User: How does this antibody Fv sit on its target, the mRNA interferase MazF from Actinomycetes?

Target: MTRSGGPPPQVLRGRIVAAVIDEELGEKYYLVVSNNRRNRRLDDFLAVRLTTSRKPDLDTIVTIDDPQSSWTGAVLCDDIVAIFKSEVTREEGALSPSTMSRVDQALRSALSL

Starting design: VH: QVQLVQSGAEVKKPGSSVKVSCKASGYLDDDYAISWVRQAPGQGLEWIGGIPIPNGETNYNAKFQGRVTITVDKSTTTAYMELSSLRSEDTAVYFCARSDLIKIGGALDVWGQGTTVTVSS VL: DIQMTQSPSSLSASVGDRVTITCKASQSIYKKLAWYQQKPGKAPKFLIYAADNLASGVPDRFSGSGSGTDFTLTISSLQPEDFATYFCQQYYGLPLTFGQGTKLEIK

Predicted starting complex, target first:
Amino acid sequence: MTRSGGPPPQVLRGRIVAAVIDEELGEKYYLVVSNNRRNRRLDDFLAVRLTTSRKPDLDTIVTIDDPQSSWTGAVLCDDIVAIFKSEVTREEGALSPSTMSRVDQALRSALSL
Amino acid sequence: QVQLVQSGAEVKKPGSSVKVSCKASGYLDDDYAISWVRQAPGQGLEWIGGIPIPNGETNYNAKFQGRVTITVDKSTTTAYMELSSLRSEDTAVYFCARSDLIKIGGALDVWGQGTTVTVSS
Amino acid sequence: DIQMTQSPSSLSASVGDRVTITCKASQSIYKKLAWYQQKPGKAPKFLIYAADNLASGVPDRFSGSGSGTDFTLTISSLQPEDFATYFCQQYYGLPLTFGQGTKLEIK
């Protein structure tokens, strides 16, 4: 059994990864939202997608509107998916702390917590 | 990994139209935009217009408003730019280019090879 | 429209030199600025986005800096393959606009 020479992708809460979870959908950006203890222990993690598609005005959808950020679009906090680490193609970056605070609130709303 | 392949060179007469195609080997899906940029001989780069794939709302440089139409056929992953009422000063290389709207915004990360359009009598 | 002014319009330098090209926006564009390299007869090559993020596969002798209105592209040790025309481009607002270009000639 051969092993890759490179380190595995980092999967940390608040980080953005590129992943292919559906061939028809293709490669998309996902924000890691599962806690880091789970992220280290399991072969998958929970994430929400970044998109530029128009969505209803819901409190579970977070617009990325920080002009200092290179990231744009919206975070679909009501569409939580499990992604295997093997499906990750790249680890790309992070959202700002202020945007992550809004994501935290949107996730609580989506799950009624 | 994504490539943009453009249609071949065109020679046109003044007053006619040209339609240049730009086929993506990857996705022209919801999170990308296609822009068209031209370069006259010995000149700089000039943005003609673009189409964000998610909503299809084209934006045109006012210089070309009324003469240019940009479209995308998602089923063939092909973008088109049609320029009408051609003049000699429209002689240029026409590039299509892609933006990753989420990661890089309106920066143009992948470029087609260019299509030379020559307008002469 | 947001005007982008590059300087110098051209320069000559030797292999190994440190080269700096500047780009000035007519209004604040925050960090919404990209740099491109173009060789004769070729499409532009994407170098930098968000003022200072290096595109994949670009040598680390290239770097960008700036925010607001004043931006620089630096090549820390010029190589023979770096002779080209360099363009900045703002993407804060529409229409997208480019600088006039800086032609870099290597002696």

Expert: Structures and binding outcomes here are predictions from modelled complexes, not measurements. H: and L: mark the antibody's heavy and light chains, numbered sequentially; target residues have no prefix.

In CDR-H3, H:I102 nestles against Y29, L50, T51, T52 and W71 and hydrogen-bonds to T72, backbone to backbone, while H:K103 forms a salt bridge with E92. In CDR-H1, H:D29 and H:D31 pair with K28. The light chain meets the loop carrying P67, S69 and S70.

User: What happens with H:Y32->K + H:P52->L + H:P54->Y + H:K103->P?

Expert: H:Y32 and H:P52 make no lasting contact, H:P54 grazes T52 and S53, and H:K103 lies against Y29 and W71 while pairing with E92. The modelled interaction gets much weaker, so the starting design remains the incumbent, the best so far. No reliable pose emerges. Proline removes the charge facing E92 and may distort CDR-H3, though no mutation is isolated.

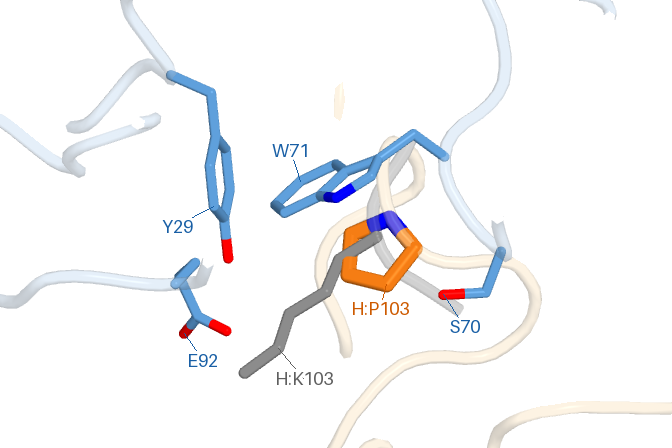
H:K103->P is shown with Y29, S70, W71 and E92, with the old side chain gray, the new orange and target residues blue. The close-ups each come from a single predicted structure, whose polar contacts are dashed; the text goes by what most predictions agree on, which may be fewer bonds.

User: And H:I104->G?

Expert: The isoleucine only brushes S70. This mutation makes the modelled interaction stronger and is carried forward. H:G104 forms a backbone-to-backbone hydrogen bond with S70, probably because glycine's flexibility lets the main chain settle closer.

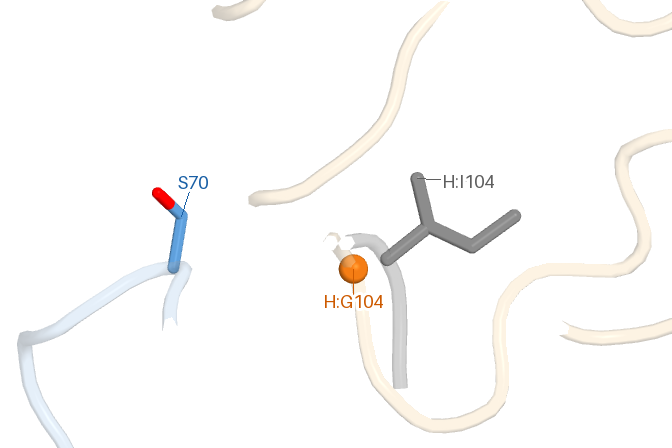
H:I104->G is shown beside S70.

User: What about H:D31->T + H:I102->D + H:G104->L + L:Y30->N?

Expert: H:D31 pairs with K28 and hydrogen-bonds to T52, H:I102 occupies the patch around Y29 and L50, H:G104 bonds to S70, and L:Y30 rests on P67 and Q68. The modelled interaction becomes far weaker than the incumbent's, with no dependable pose. Burying aspartate in a largely nonpolar patch is one plausible cost among several.

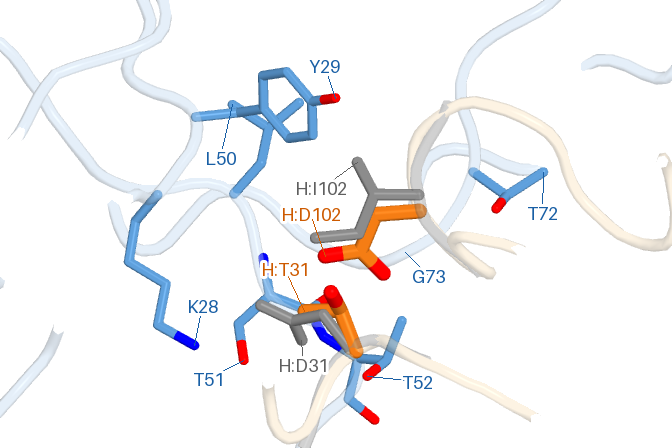
H:I102->D + H:D31->T are overlaid on the incumbent's pose near K28, Y29, L50 and T52.

User: How does H:L101->T fare?

Expert: The leucine leans on T52, and its backbone bonds to T72. The modelled interaction is essentially unchanged, so leucine stays. Threonine keeps both contacts and adds a hydrogen bond to T52. H:D30 gains salt bridges with K28 and R49, but H:D31 trades a T52 hydrogen bond for one to T51, and H:I102 loses its T52 packing. The gains and losses may cancel.

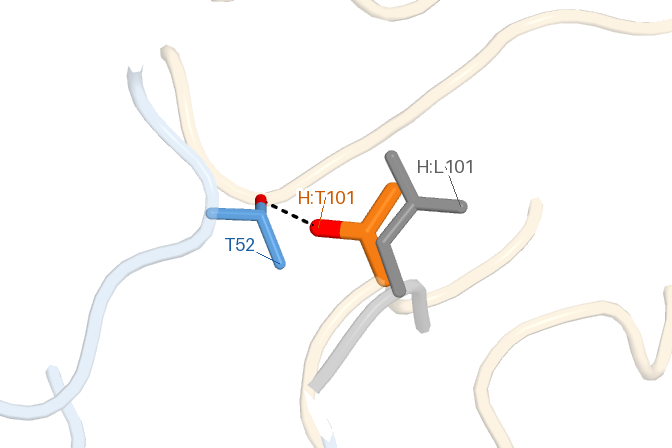
H:L101->T is shown beside T52.

User: What does H:P54->Y + H:I102->L + H:A107->S + L:Y91->H do?

Expert: H:P54 skims T52, H:I102 covers Y29, L50, T51, T52 and W71, and the other two have no steady contact. The modelled interaction gets much stronger, and all four mutations join the incumbent.

H:Y54 now packs against T52, as does H:D31. H:L102 keeps the isoleucine's contacts except W71, and H:K103 loses packing against E92 but retains the salt bridge. H:S107 and L:H91 still make no steady contact. The tyrosine's reach or the leucine's different branching may help, but neither can be credited alone.

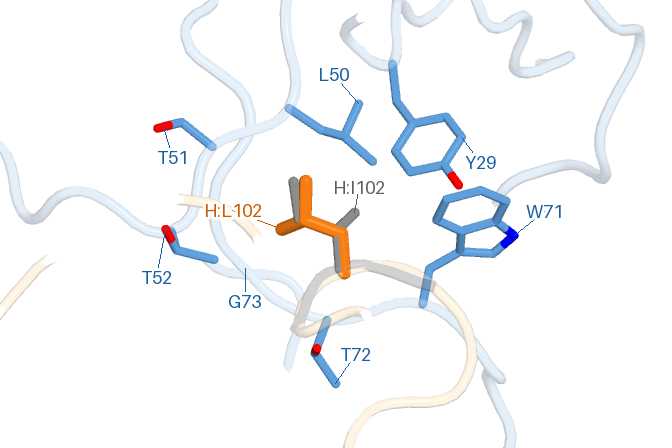
H:I102->L is shown among Y29, L50, T51, T52, W71 and T72.

User: And H:Y27->F + H:Y54->W + H:K103->Q + L:K31->R?

Expert: H:Y27 grazes L25, H:Y54 rests on T52, and L:K31 brushes Q68. H:K103 pairs with E92, though it also sits near the positive R90. The result is a much weaker modelled interaction.

H:Q103 keeps the packing against Y29 and W71 and hydrogen-bonds to Y29 and E92. H:W54 extends to S53, H:L102 gains W71, and H:F27 and L:R31 remain peripheral. Losing the salt bridge may outweigh these additions, though the other mutations could contribute.

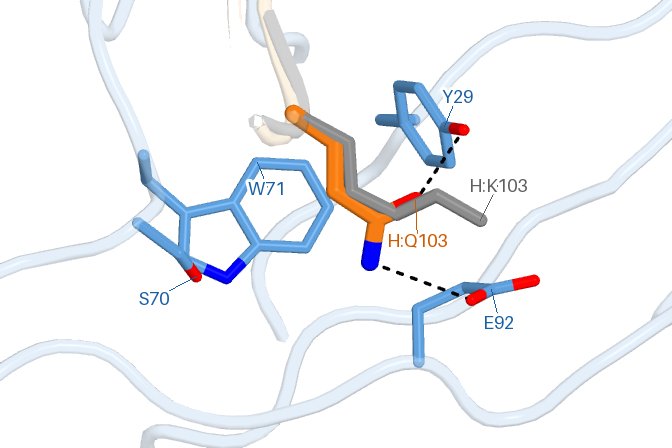
H:K103->Q is shown with Y29, S70, W71 and E92.

User: What comes of H:L102->K?

Expert: The leucine sits against Y29, L50, T51 and T52, its backbone bonded to T72. With this mutation alone, the modelled interaction weakens sharply and no convincing pose remains. Lysine probably pays heavily to shed water in a patch with no compensating charge.

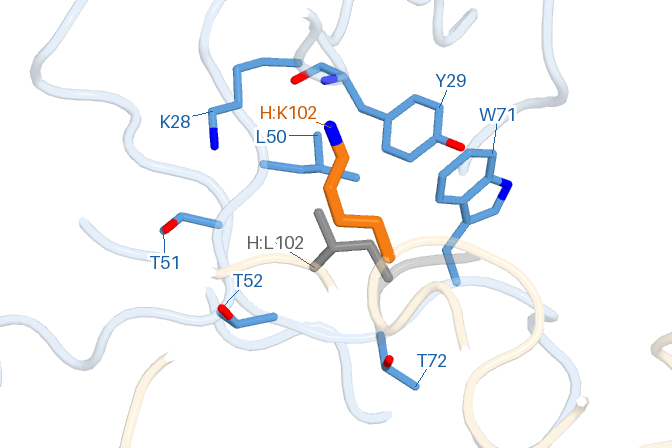
H:L102->K is overlaid on the incumbent's pose near K28, Y29, L50 and T52.

User: How about H:D31->T + H:G105->Q + L:Y30->F + L:K32->N?

Expert: H:D31 engages K28 and T52, H:G105 skims S70, L:Y30 lies on P67, and L:K32 hydrogen-bonds to the S69 backbone. The modelled interaction gets far weaker, and the pose is uncertain. Threonine cannot keep the K28 salt bridge, and asparagine may be too short to reach S69, but their effects cannot be separated.

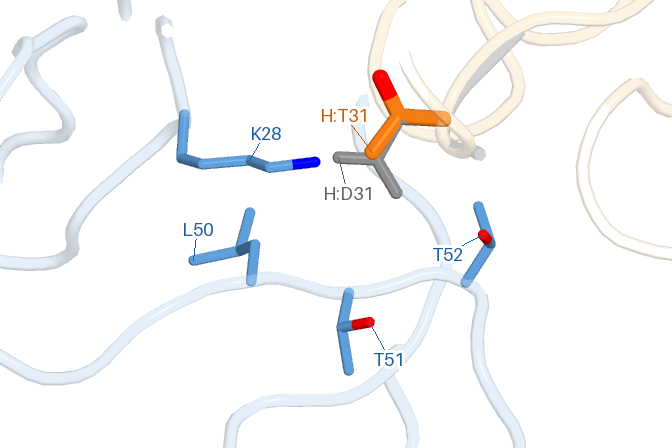
H:D31->T is overlaid on the incumbent's pose near K28, L50, T51 and T52.

User: What about H:D31->L + H:D100->Q + H:L102->R + L:K31->E?

Expert: H:D31 holds K28 and T52, H:D100 hydrogen-bonds to Y29, H:L102 fills the patch by L50, and L:K31 just reaches Q68. This variant has a much weaker modelled interaction and no trustworthy pose. Arginine plausibly repeats lysine's problem at H:102, perhaps compounded by removing an acidic partner of K28.

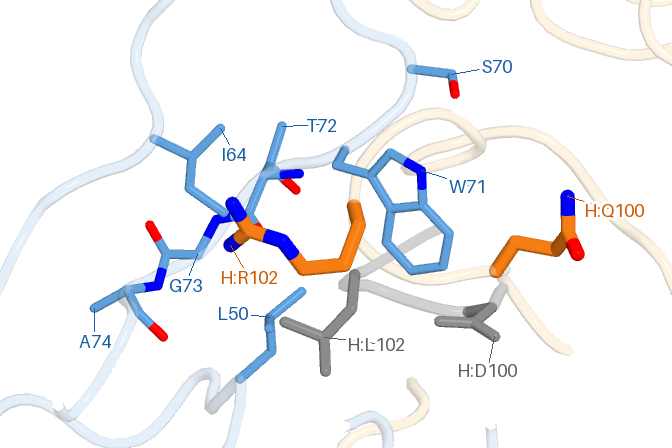
H:L102->R + H:D100->Q are overlaid on the incumbent's pose near L50, S70, W71 and T72.

User: And H:D100->V + H:L101->T + L:Y30->L + L:A50->Y?

Expert: H:D100 bonds to Y29, H:L101 contacts T52 and T72, L:Y30 covers P67, and L:A50 sits against S70. The modelled interaction weakens greatly, leaving the placement unresolved. H:L101->T is roughly neutral alone in an earlier background, which points toward the others. Valine cannot make aspartate's hydrogen bond, and tyrosine may crowd S70.

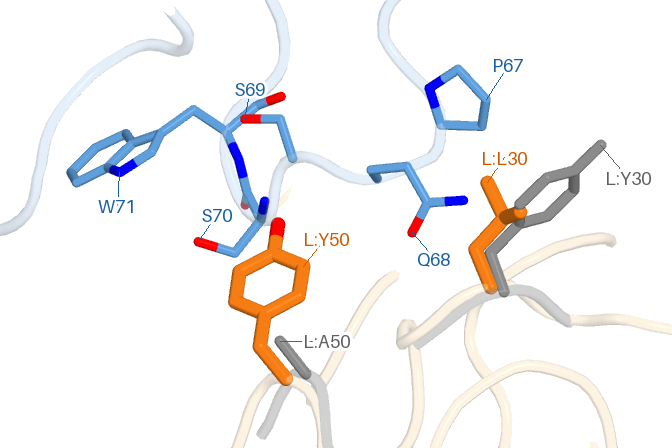
L:A50->Y + L:Y30->L are overlaid on the incumbent's pose beside the loop from P67 to W71.

User: What does H:Y27->L do?

Expert: The tyrosine only grazes L25. The modelled interaction stays about level, and the incumbent is kept. Leucine makes no steady contact, suggesting that the ring contributes little at this edge.

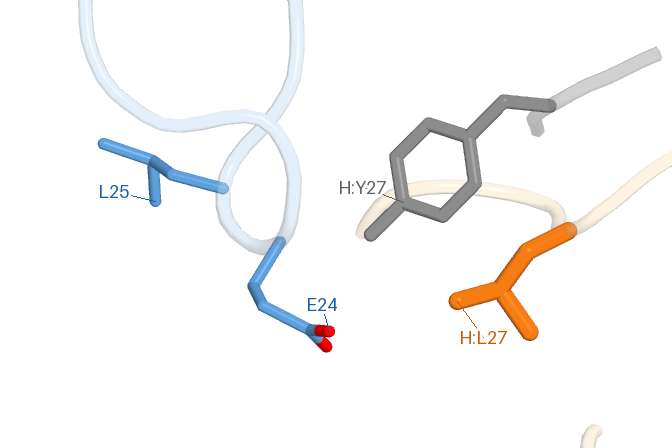
H:Y27->L is shown near E24 and L25.

User: How does H:L102->G fare?

Expert: The leucine side chain contacts Y29, L50, T51 and T52. Without it, the modelled interaction gets far weaker and no pose is reliable. Glycine could in principle keep the backbone bond to T72, so lost packing and a floppier loop are the likely costs.

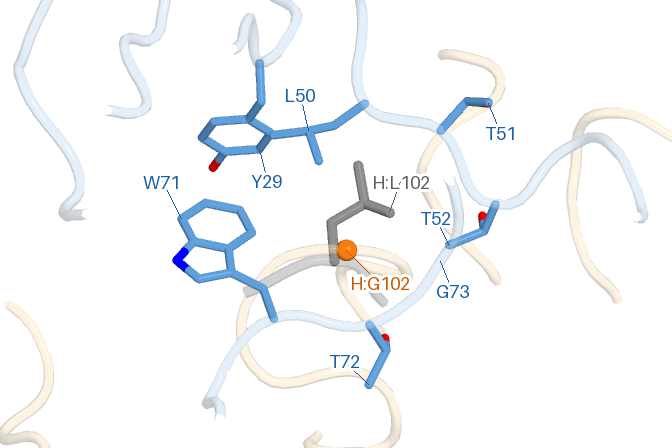
H:L102->G is shown with Y29, L50, T51, T52 and T72.

User: And H:K103->A?

Expert: The lysine lies along Y29 and W71 and pairs with E92, close to R90. A much weaker modelled interaction follows. Alanine still touches both aromatic residues but loses the salt bridge. Together with the glutamine and proline variants, this suggests that the positive charge matters despite the nearby arginine.

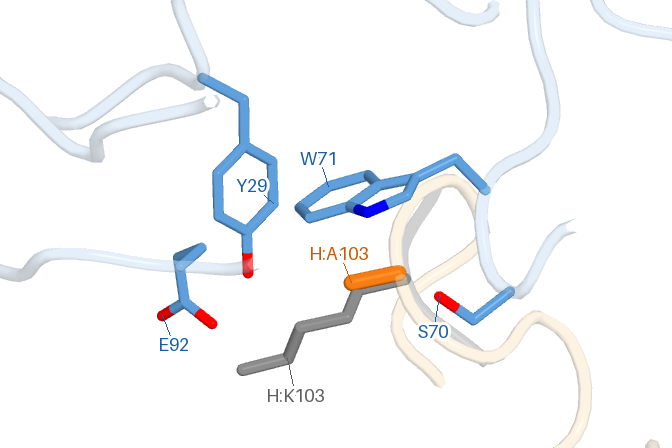
H:K103->A is shown with Y29, S70, W71 and E92.

User: What happens with H:D29->Q + H:Y54->Q + H:L102->M + L:Y30->V?

Expert: H:D29 pairs with K28, H:Y54 rests on T52, H:L102 fills its patch, and L:Y30 covers P67. The modelled interaction comes out far weaker.

H:Q29 merely skims L25 through K28, and H:Q54 only brushes T52 and S53. H:D30 loses a backbone hydrogen bond to T52, and H:L101 its packing there. Meanwhile, H:M102 keeps leucine's contacts and adds W71, L:V30 touches P67 and Q68, and H:K103 gains packing against E92. The losses around K28 and T52 may explain the outcome, and methionine cannot be judged separately.

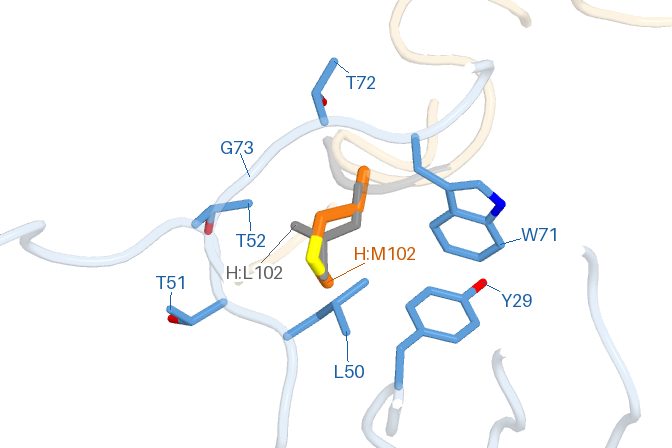
H:L102->M is shown among Y29, L50, T51, T52 and W71.

User: Which design comes out best overall?

Expert: The incumbent carrying H:P54->Y + H:I102->L + H:I104->G + H:A107->S + L:Y91->H. Its modelled interaction is much stronger than the starting design's, and its interface is confidently predicted.

Final design: VH: QVQLVQSGAEVKKPGSSVKVSCKASGYLDDDYAISWVRQAPGQGLEWIGGIPIYNGETNYNAKFQGRVTITVDKSTTTAYMELSSLRSEDTAVYFCARSDLLKGGGSLDVWGQGTTVTVSS VL: DIQMTQSPSSLSASVGDRVTITCKASQSIYKKLAWYQQKPGKAPKFLIYAADNLASGVPDRFSGSGSGTDFTLTISSLQPEDFATYFCQQHYGLPLTFGQGTKLEIK

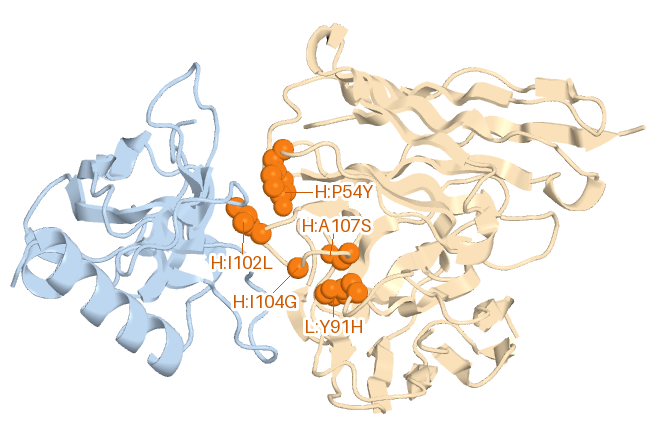
The whole final complex is shown with the target pale blue, the binder pale orange and side chains that differ from the start as orange spheres.

User: So what does this target want from a binder?

Expert: The clearest evidence comes from single mutations in CDR-H3. The predictions favor a hydrophobic side chain such as leucine at H:102 against Y29 and L50, lysine at H:103 facing E92, and glycine at H:104 for backbone bonding to S70. They disfavor lysine or glycine at H:102, probably other charged residues there too, and losing the charge at H:103.

Less certainly, since these change only in groups, they favor aspartates at H:29 and H:31 for K28, tyrosine at H:54 against T52, and aspartate at H:100 for Y29. The same goes for keeping L:Y30, L:K32 and a small residue at L:50 along the loop from P67 to S70. H:27 and H:101 each tolerate the one replacement tried alone. Avoid trading the salt bridges to K28 and E92 for neutral contacts, since every variant that mutates away one of those charges is predicted to bind much more weakly.